# Helical minibinders against a Cronobacter DUF4087 protein

An isoleucine on a beta strand sat at the heart of this site, with two binder helices converging on its branched side chain. It belonged to our target, a DUF4087 domain-containing protein from Cronobacter, possibly represented here by a single domain. Every structure was modelled, and every gain, loss or tie was a computed estimate rather than a measurement.

The target sequence: MIKYNLFLFLLLCPFFTFSKEIRCGWLENPTPSNIWLADKDGEWVISLQGDREAIGIERLSGFSEKEYLNTNGNYGYGCACLLVDIDKAGGFITKIYHSDNVSLAKCKNDAALKATTSKILKEYYEK

The starting minibinder, 76 residues long: GLSVDQIILLAYETKELKKDGKIGRAEAQARKAALQAALARLETMREEDGYVPPGITAGEYDARLDFAKSMISEIQ

Backbone model:
């Protein structure tokens, strides 16, 4: 009867050696080519000018003006969820598969991000 | 049942397999429908029971549910 049983497939399928992770937090880009994601677990480098750059960085989508805190011209901070490969020991996001922009309120009101939010808001209001 | 993160990963894989021609439209649509049903169950638990998995804030979980929904909607 079940010629194609996606329910059984999804129920019995262990993760295919997934290295991909979902990471949500502040997408920080206060200066050209210097980008990182600050989430509940730490800060993860996406790009360091003149050094390294995550594969798939072009998949980061632009933020609407209302959902971005400009601190240096067009540079600043937004809130995002990313699907990534991560080198936890090195502190790097090595590849970006997909990004989803998130309202600023989600990061601003997230208790797990309080220290980072305080740093960013201080920078924003002191610019 | 599938977690929100498992749904995101399976949705992404389905998109990529379809884009690469490794599955056809009928298979991609069948997987999409199953993922939509799985996500609907999580949304019901969230809305009716206030469920949030351990180790994550409600706000972050809601953002991941939205990410899952967006990813599933992109399956052609």
């Amino acid at each position: 009867m079940i010629k194609y049983n996606l329910f059984l497939f999804l129920l019995l399928c262990p993760f295919f050696t997934f290295s991909k992770e979902i990471r949500c937090g502040w997408l920080e880009n206060p200066t050209p080519s210097n980008i990182w994601l600050a989430d509940k677990d730490g800060e993860w480098v996406i790009s360091l000018q003149g050094d390294r750059e995550a594969i798939g960085i072009e998949r980061l989508s632009g933020f609407s003006e209302k959902e971005y805190l400009n601190t240096n011209g067009n540079y600043g901070y937004g809130c995002a969820c990313l699907l990534v490969d991560i080198d936890k020991a090195g502190g790097f996001i090595t590849k970006i598969y997909h990004s989803d922009n998130v309202s600023l309120a989600k990061c601003k009101n997230d208790a797990a991000l309080k220290a980072t939010t305080s740093k960013i808001l201080k920078e924003y209001y002191e610019k | 049942g599938l977690s929100v993160d498992q749904i995101i990963l399976l949705a992404y894989e389905t998109k990529e397999l379809k884009k690469d021609g490794k599955i056809g439209r009928a298979e991609a649509q069948a997987r999409k429908a199953a993922l939509q049903a799985a996500l609907a169950r999580l949304e019901t638990m969230r809305e009716e029971d206030g469920y949030v998995p351990p180790g994550i804030t409600a706000g972050e979980y809601d953002a991941r549910l939205d990410f899952a929904k967006s990813m599933i909607s992109e399956i052609q």

Binder helices 1 and 3 met at that isoleucine, target Ile22, while helix 2 made no lasting contact. Each mutant was built on the best design so far, the baseline, and compared with it.

## 1. A30Q/A34S/F67L

This mutant underperformed the baseline in silico by a wide margin. Binder Phe67, on helix 3, had spread across the target's Ile22, Cys81, Leu82, Leu83, His98 and Asp100. Leucine kept only Cys81, His98 and Asp100. The helix 2 substitutions lay outside the interface, so the lost hydrophobic coverage was the likeliest cause.

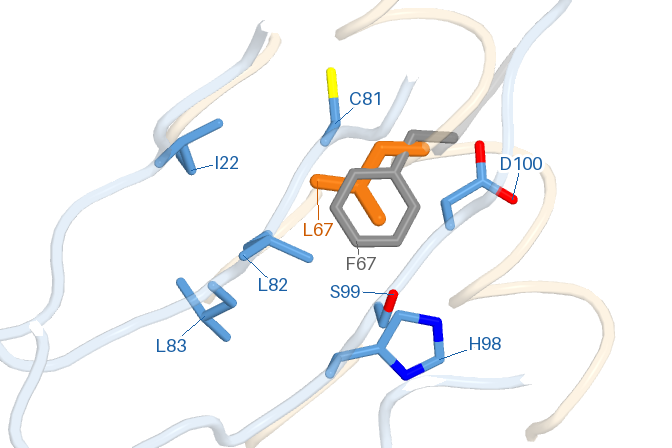
F67L near target Ile22, Cys81 and His98, with the old side chain gray, the new one orange and target residues blue. Dashes in these pictures mark polar contacts in a single prediction; a bond that most other predictions lack is treated as absent in the text.

## 2. Y12I/E13F

The pair fell far short in silico, with no reliable binding pose. On helix 1, binder Tyr12 had rested against target Lys20, Leu83 and Tyr97, whereas its neighbor Glu13 had no stable partner. A shorter, branched isoleucine probably could not replace the ring's broad face.

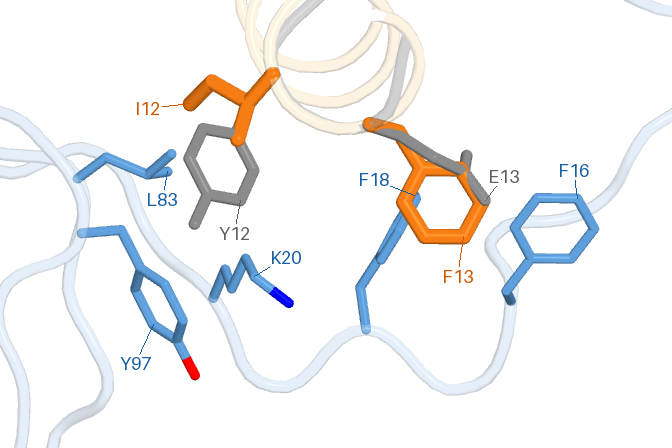
Y12I/E13F, overlaid on the earlier pose, near target Lys20, Leu83 and Tyr97.

## 3. I8M/Y12A/K15G

These helix 1 substitutions underperformed heavily, and the model could not place the binder with confidence. Binder Ile8 had touched target Ile22, and binder Lys15 had grazed target His98. Alanine removed the ring at position 12, while glycine tends to loosen a helix. Any of the three could have contributed.

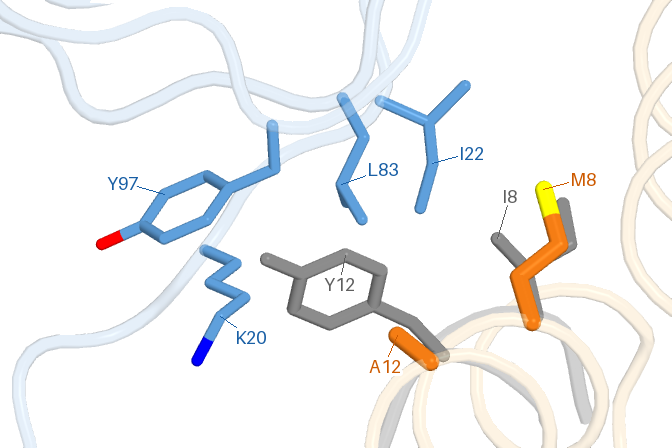
Y12A and I8M beside target Lys20, Ile22, Leu83 and Tyr97.

## 4. L10N/D62S/F67Y

In silico, the mutant underperformed. On helix 3, Tyr67 hydrogen-bonded to target His98 but left Leu83, and Ser62 bonded to target Lys106, which the aspartate had only brushed. Binder position 10 stayed clear of the target. Binder Thr57 and Glu60 lost packing against target Asp110 and Cys24, respectively. New hydrogen bonds did not guarantee a gain.

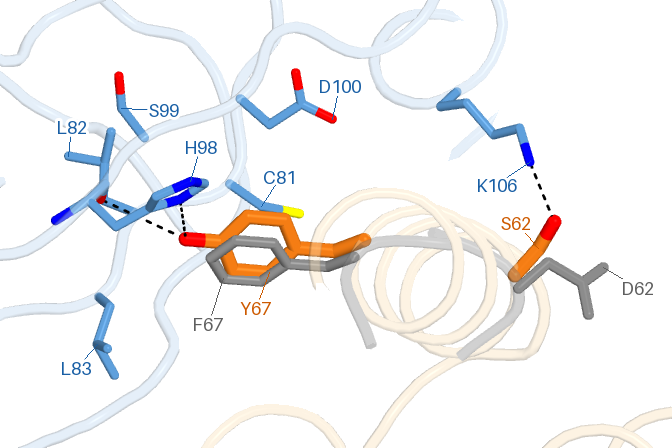
F67Y and D62S with target Leu83, His98, Asp100 and Lys106.

## 5. E27N/R64M

A large computed underperformance followed. Binder Arg64, on helix 3, had both leaned on target Ile22 and hydrogen-bonded to its backbone. Methionine preserved the packing, but had no donor for that bond. With binder position 27 away from the interface, the bond seemed to outweigh any relief from removing a positive charge near target Lys40.

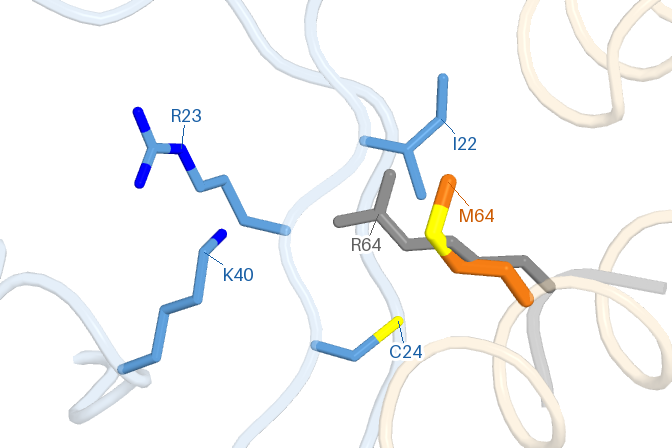
R64M alongside target Ile22, Arg23, Cys24 and Lys40.

## 6. Y12N/E13S

The baseline far outperformed this mutant in silico. Binder Asn12 still touched target Leu83 and gained a hydrogen bond to His98, but gave up Lys20 and Tyr97. Binder Ser13 found no partner. A small polar group was apparently a poor trade for an aromatic surface.

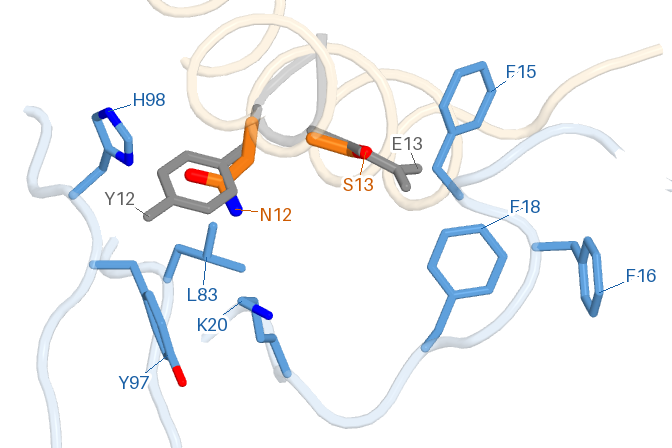
Y12N/E13S near target Lys20, Leu83, Tyr97 and His98.

## 7. K15L/F67Y

This pair outperformed the baseline in silico and replaced it. Binder Tyr67 kept most of the phenylalanine's packing and hydrogen-bonded to both the side chain and backbone of target His98, which binder Tyr12 now also touched. Leu15, on binder helix 1, lost the lysine's glancing contact with that histidine.

Mutant 4 had also carried F67Y, with different companions and without the backbone bond. The tyrosine's value may therefore have depended on context, and K15L could have shared the credit.

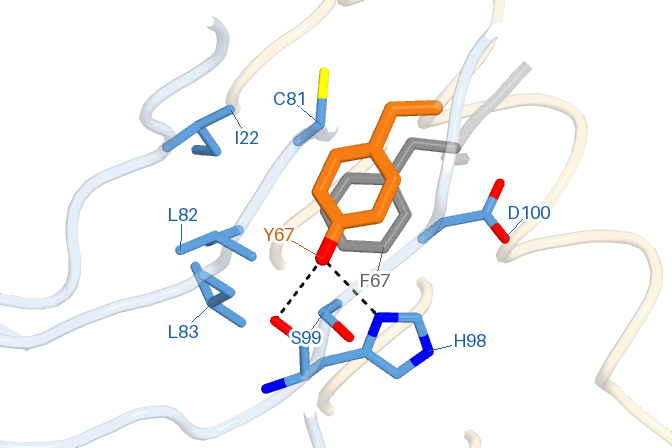
F67Y among target Ile22, Cys81, His98 and Asp100.

## 8. L9I/A30Q/R64E

The combination underperformed severely and yielded no trustworthy pose. Binder Leu9, on helix 1, and Arg64 had both contacted target Ile22, while binder position 30 had been uninvolved. Isoleucine changed the shape of one contact, and glutamate could not donate the other's backbone hydrogen bond, plausibly disturbing both helices' footing.

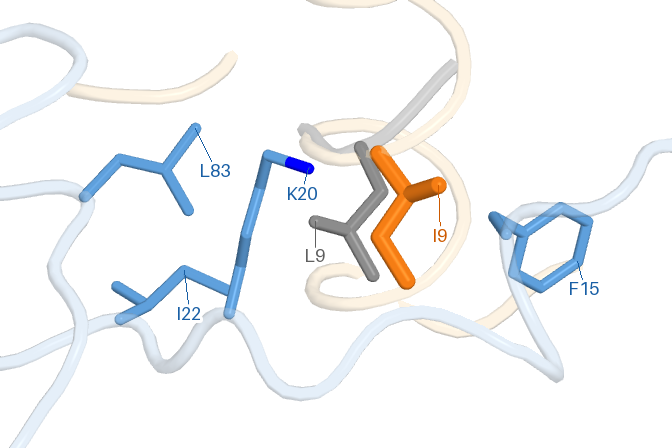
L9I, superimposed on the earlier pose, beside target Lys20, Ile22 and Leu83.

## 9. G1M/L10Q/E60D

Here the mutant outperformed in silico, and all three substitutions were carried forward. Binder Glu60, on helix 3, had sat near the like-charged target Asp110. The shorter aspartate only skimmed Asp110, Cys24 and Lys40, perhaps easing repulsion. Binder positions 1 and 10 made no sustained contact, though their contribution could not be excluded.

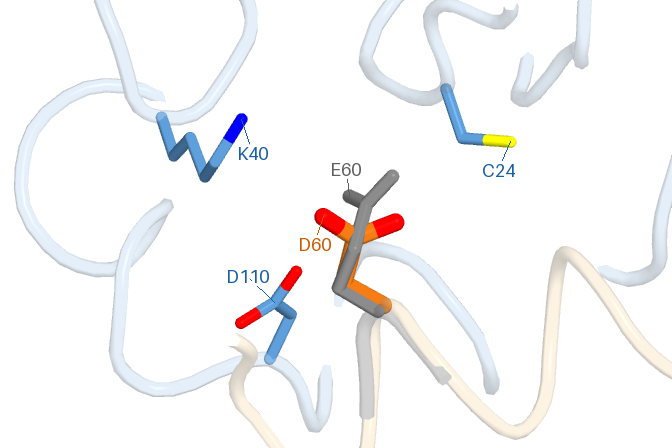
E60D near target Cys24, Lys40 and Asp110.

## 10. D5E/D60F/D62N

This set underperformed badly, leaving the pose uncertain. Binder Asp5, on helix 1, had touched target Ile22, and binder Asp62 had lain against target Lys106. Glutamate lengthened the former, asparagine neutralized the latter, and phenylalanine added bulk at position 60. Crowding or weaker charge attraction could have been responsible.

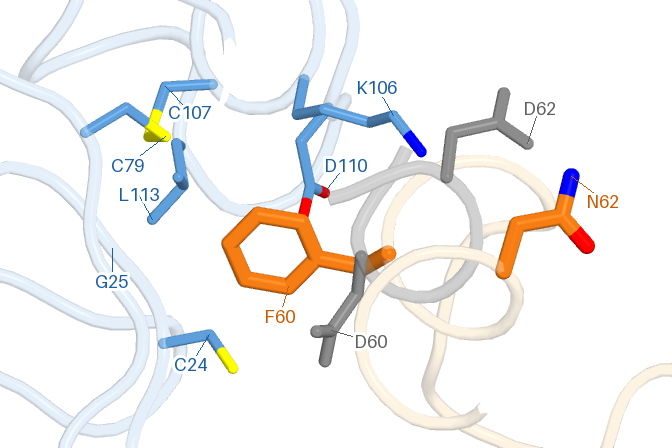
D60F and D62N with target Cys24, Lys106 and Asp110.

## 11. R41E/E43Q/G59F

The triple mutant outperformed in silico and became the baseline. Binder Gly59, on helix 3, had hardly reached the target, whereas phenylalanine lay against target Asn109 and Asp110. In the adjacent binder loop, Ile56 gained packing with target Lys40, and Thr57 with Asp110. Added surface or a steadier helix might have helped, as might the noncontacting helix 2 substitutions.

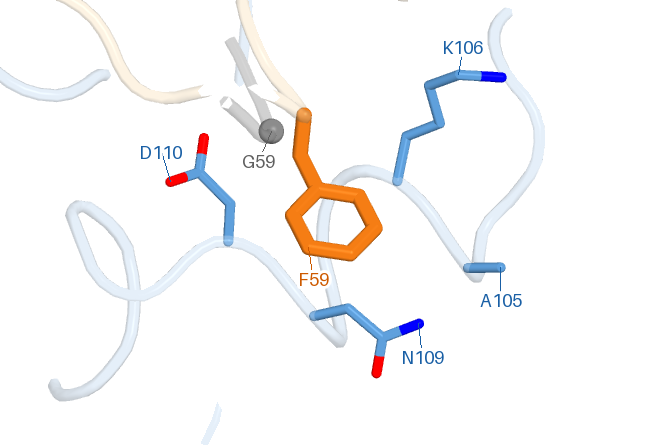
G59F beside target Lys106, Asn109 and Asp110.

## 12. D66I/Y67N

Together these helix 3 substitutions underperformed by a long way. Binder Ile66 could not keep the aspartate's salt bridge to target Lys106. Binder Asn67 retained only target Cys81, losing the tyrosine's wider packing and both hydrogen bonds to His98. The smaller side chain probably left this patch underfilled.

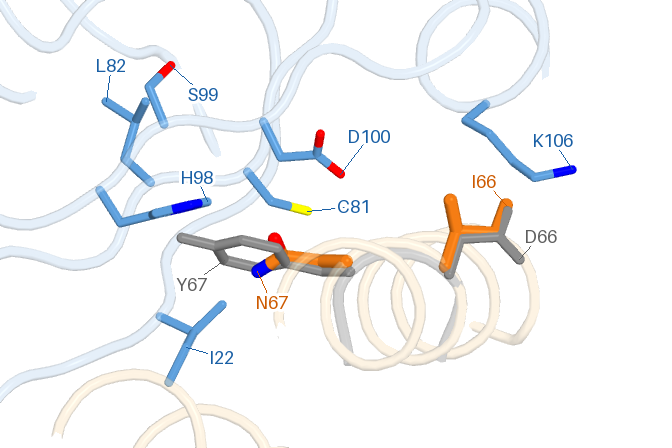
Y67N and D66I near target Cys81, His98, Asp100 and Lys106.

## 13. D5S/D60Y/A63K

The mutant greatly underperformed, and no convincing complex emerged. Serine shortened binder position 5, beside target Ile22, and tyrosine put a ring at binder position 60, near target Asp110. Lysine replaced binder Ala63, which had nestled against target Val102. Helix 3 may have lacked room for these larger residues.

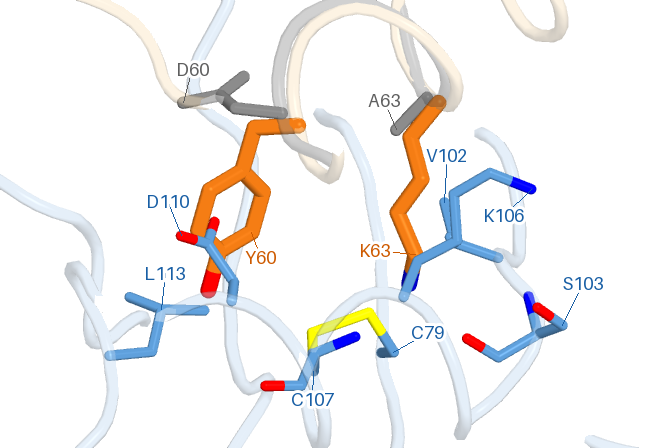
D60Y and A63K, laid onto the earlier pose, near target Val102, Lys106 and Asp110.

## 14. L9Q/I56V/R64H

In silico, this trio underperformed sharply. Binder Gln9 left target Lys20 and Ile22 for Phe18, and binder Val56 no longer reached target Lys40. Binder His64 still touched target Ile22, but lost the backbone bond and the contact with Cys24. Histidine can donate hydrogen bonds, yet presumably lacked arginine's reach.

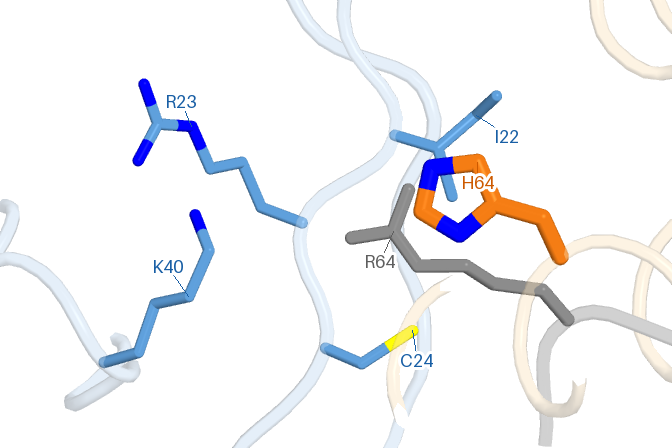
R64H with target Ile22, Arg23, Cys24 and Lys40.

## 15. P53F/R64L/E74R

The outcome was a steep underperformance, without a dependable pose. Binder Leu64 had no side-chain donor for the backbone of target Ile22. Arginine reversed the charge of binder Glu74, a helix 3 hydrogen-bond partner of target His98. Replacing the noncontacting Pro53 might also have altered the binder's loop.

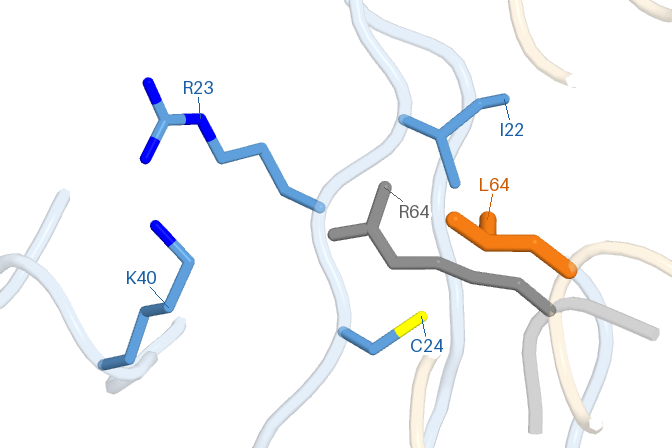
R64L facing target Ile22, Arg23 and Cys24.

## 16. R31K/F59S

This mutant roughly matched the baseline in silico and was not kept. Binder Ser59 lost target Asn109, but still touched Asp110 and hydrogen-bonded to the backbone of Lys106. Binder position 31, on helix 2, remained out of contact. The ring gained in mutant 11 thus appeared dispensable, perhaps because a polar contact could compensate.

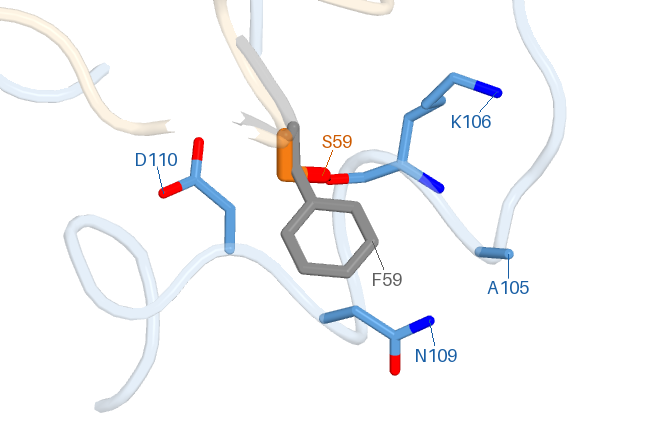
F59S near target Lys106, Asn109 and Asp110.

## 17. Y12M/D60N/Y67K

These substitutions underperformed drastically, and the binder's placement became unreliable. Flexible chains replaced both binder tyrosines, which together had covered the target from Lys20 and Leu83 across to His98 and Asp100. Binder Asn60 removed a like charge near target Asp110, but any benefit was probably swamped by losing the rings.

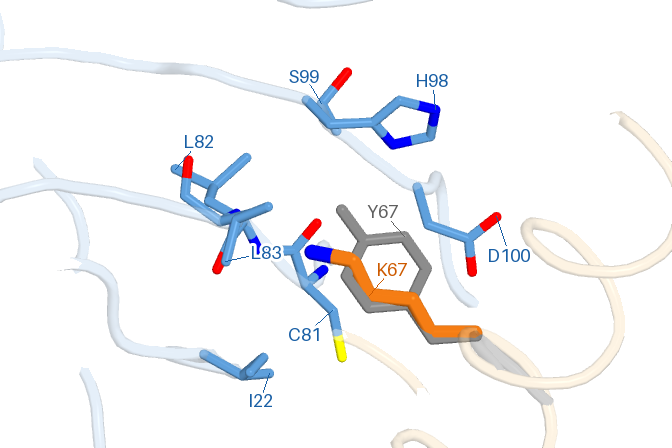
Y67K, overlaid on the earlier pose, among target Ile22, Cys81, His98 and Asp100.

## 18. D5I/L9R/I56V

The computed result was a major underperformance, with the pose unresolved. Binder Asp5 and Leu9 had both met target Ile22. Isoleucine made position 5 hydrophobic, while arginine brought positive charge to a position beside target Lys20, a plausible mismatch. Valine also shortened the binder side chain that had reached target Lys40.

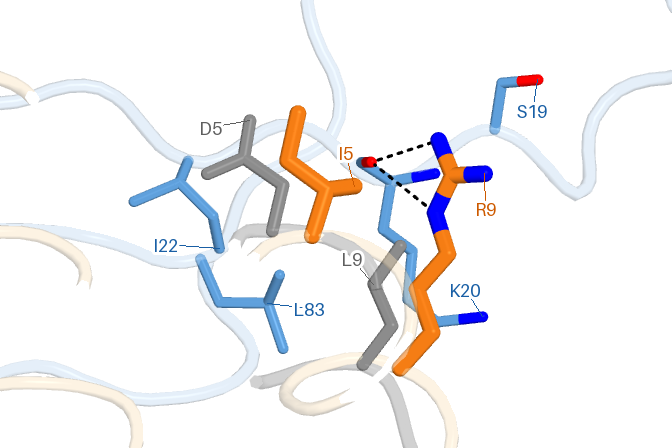
L9R and D5I beside target Lys20, Ile22 and Leu83.

## 19. F59Y/D66Q/S70K

The mutant performed about level with the baseline in silico, so the baseline stayed. On binder helix 3, Tyr59 kept the packing with target Asn109 and Asp110. Gln66 gave up the salt bridge to target Lys106, while Lys70 formed one with target Asp100, replacing serine's hydrogen bond. One ion pair may have offset the other.

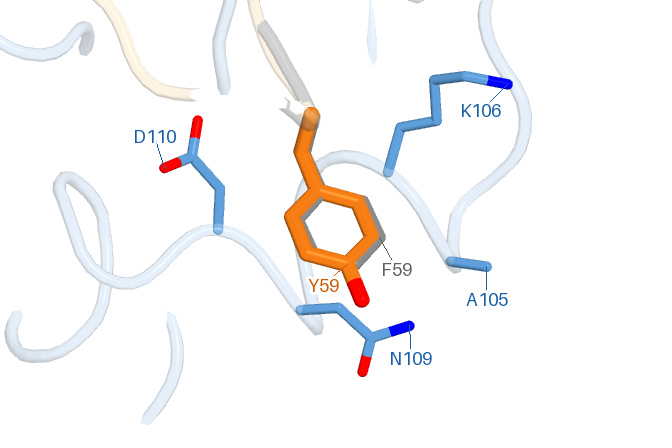
F59Y next to target Lys106, Asn109 and Asp110.

## The design that emerged

The best design was mutant 11, carrying G1M/L10Q/K15L/R41E/E43Q/G59F/E60D/F67Y. It far outperformed the starting binder in silico, and its interface was predicted with confidence.

Its sequence: MLSVDQIILQAYETLELKKDGKIGRAEAQARKAALQAALAELQTMREEDGYVPPGITAFDYDARLDYAKSMISEIQ

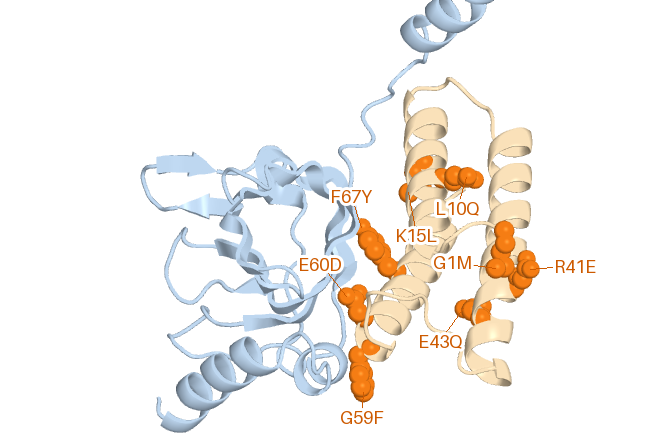
The final complex, with the target pale blue, the binder pale orange and side chains differing from the start as orange spheres.

## What the target asked of a binder

The predictions favored aromatic rings at binder positions 12 and 67. Tyr12 covered target Lys20, Leu83, Tyr97 and His98, while Tyr67 combined packing around target Ile22 and Cys81 with hydrogen bonds to His98. They also favored binder Arg64, whose long side chain reached the backbone of target Ile22. Every mutant lacking either ring or this arginine underperformed greatly, although each carried other substitutions too.

Around these anchors, the models favored keeping binder Asp5, Ile8 and Leu9 against target Ile22, a small Ala63 against target Val102, and a short Asp60. Binder position 59 was more forgiving, accepting phenylalanine, tyrosine or serine, and the salt bridge from binder Asp66 appeared exchangeable for one from Lys70.

The changes to avoid, as far as predicted binding went, were nonaromatic replacements at binder positions 12 and 67, loss of Arg64, and, more tentatively, bulk at 60 or 63 and polar side chains at 9.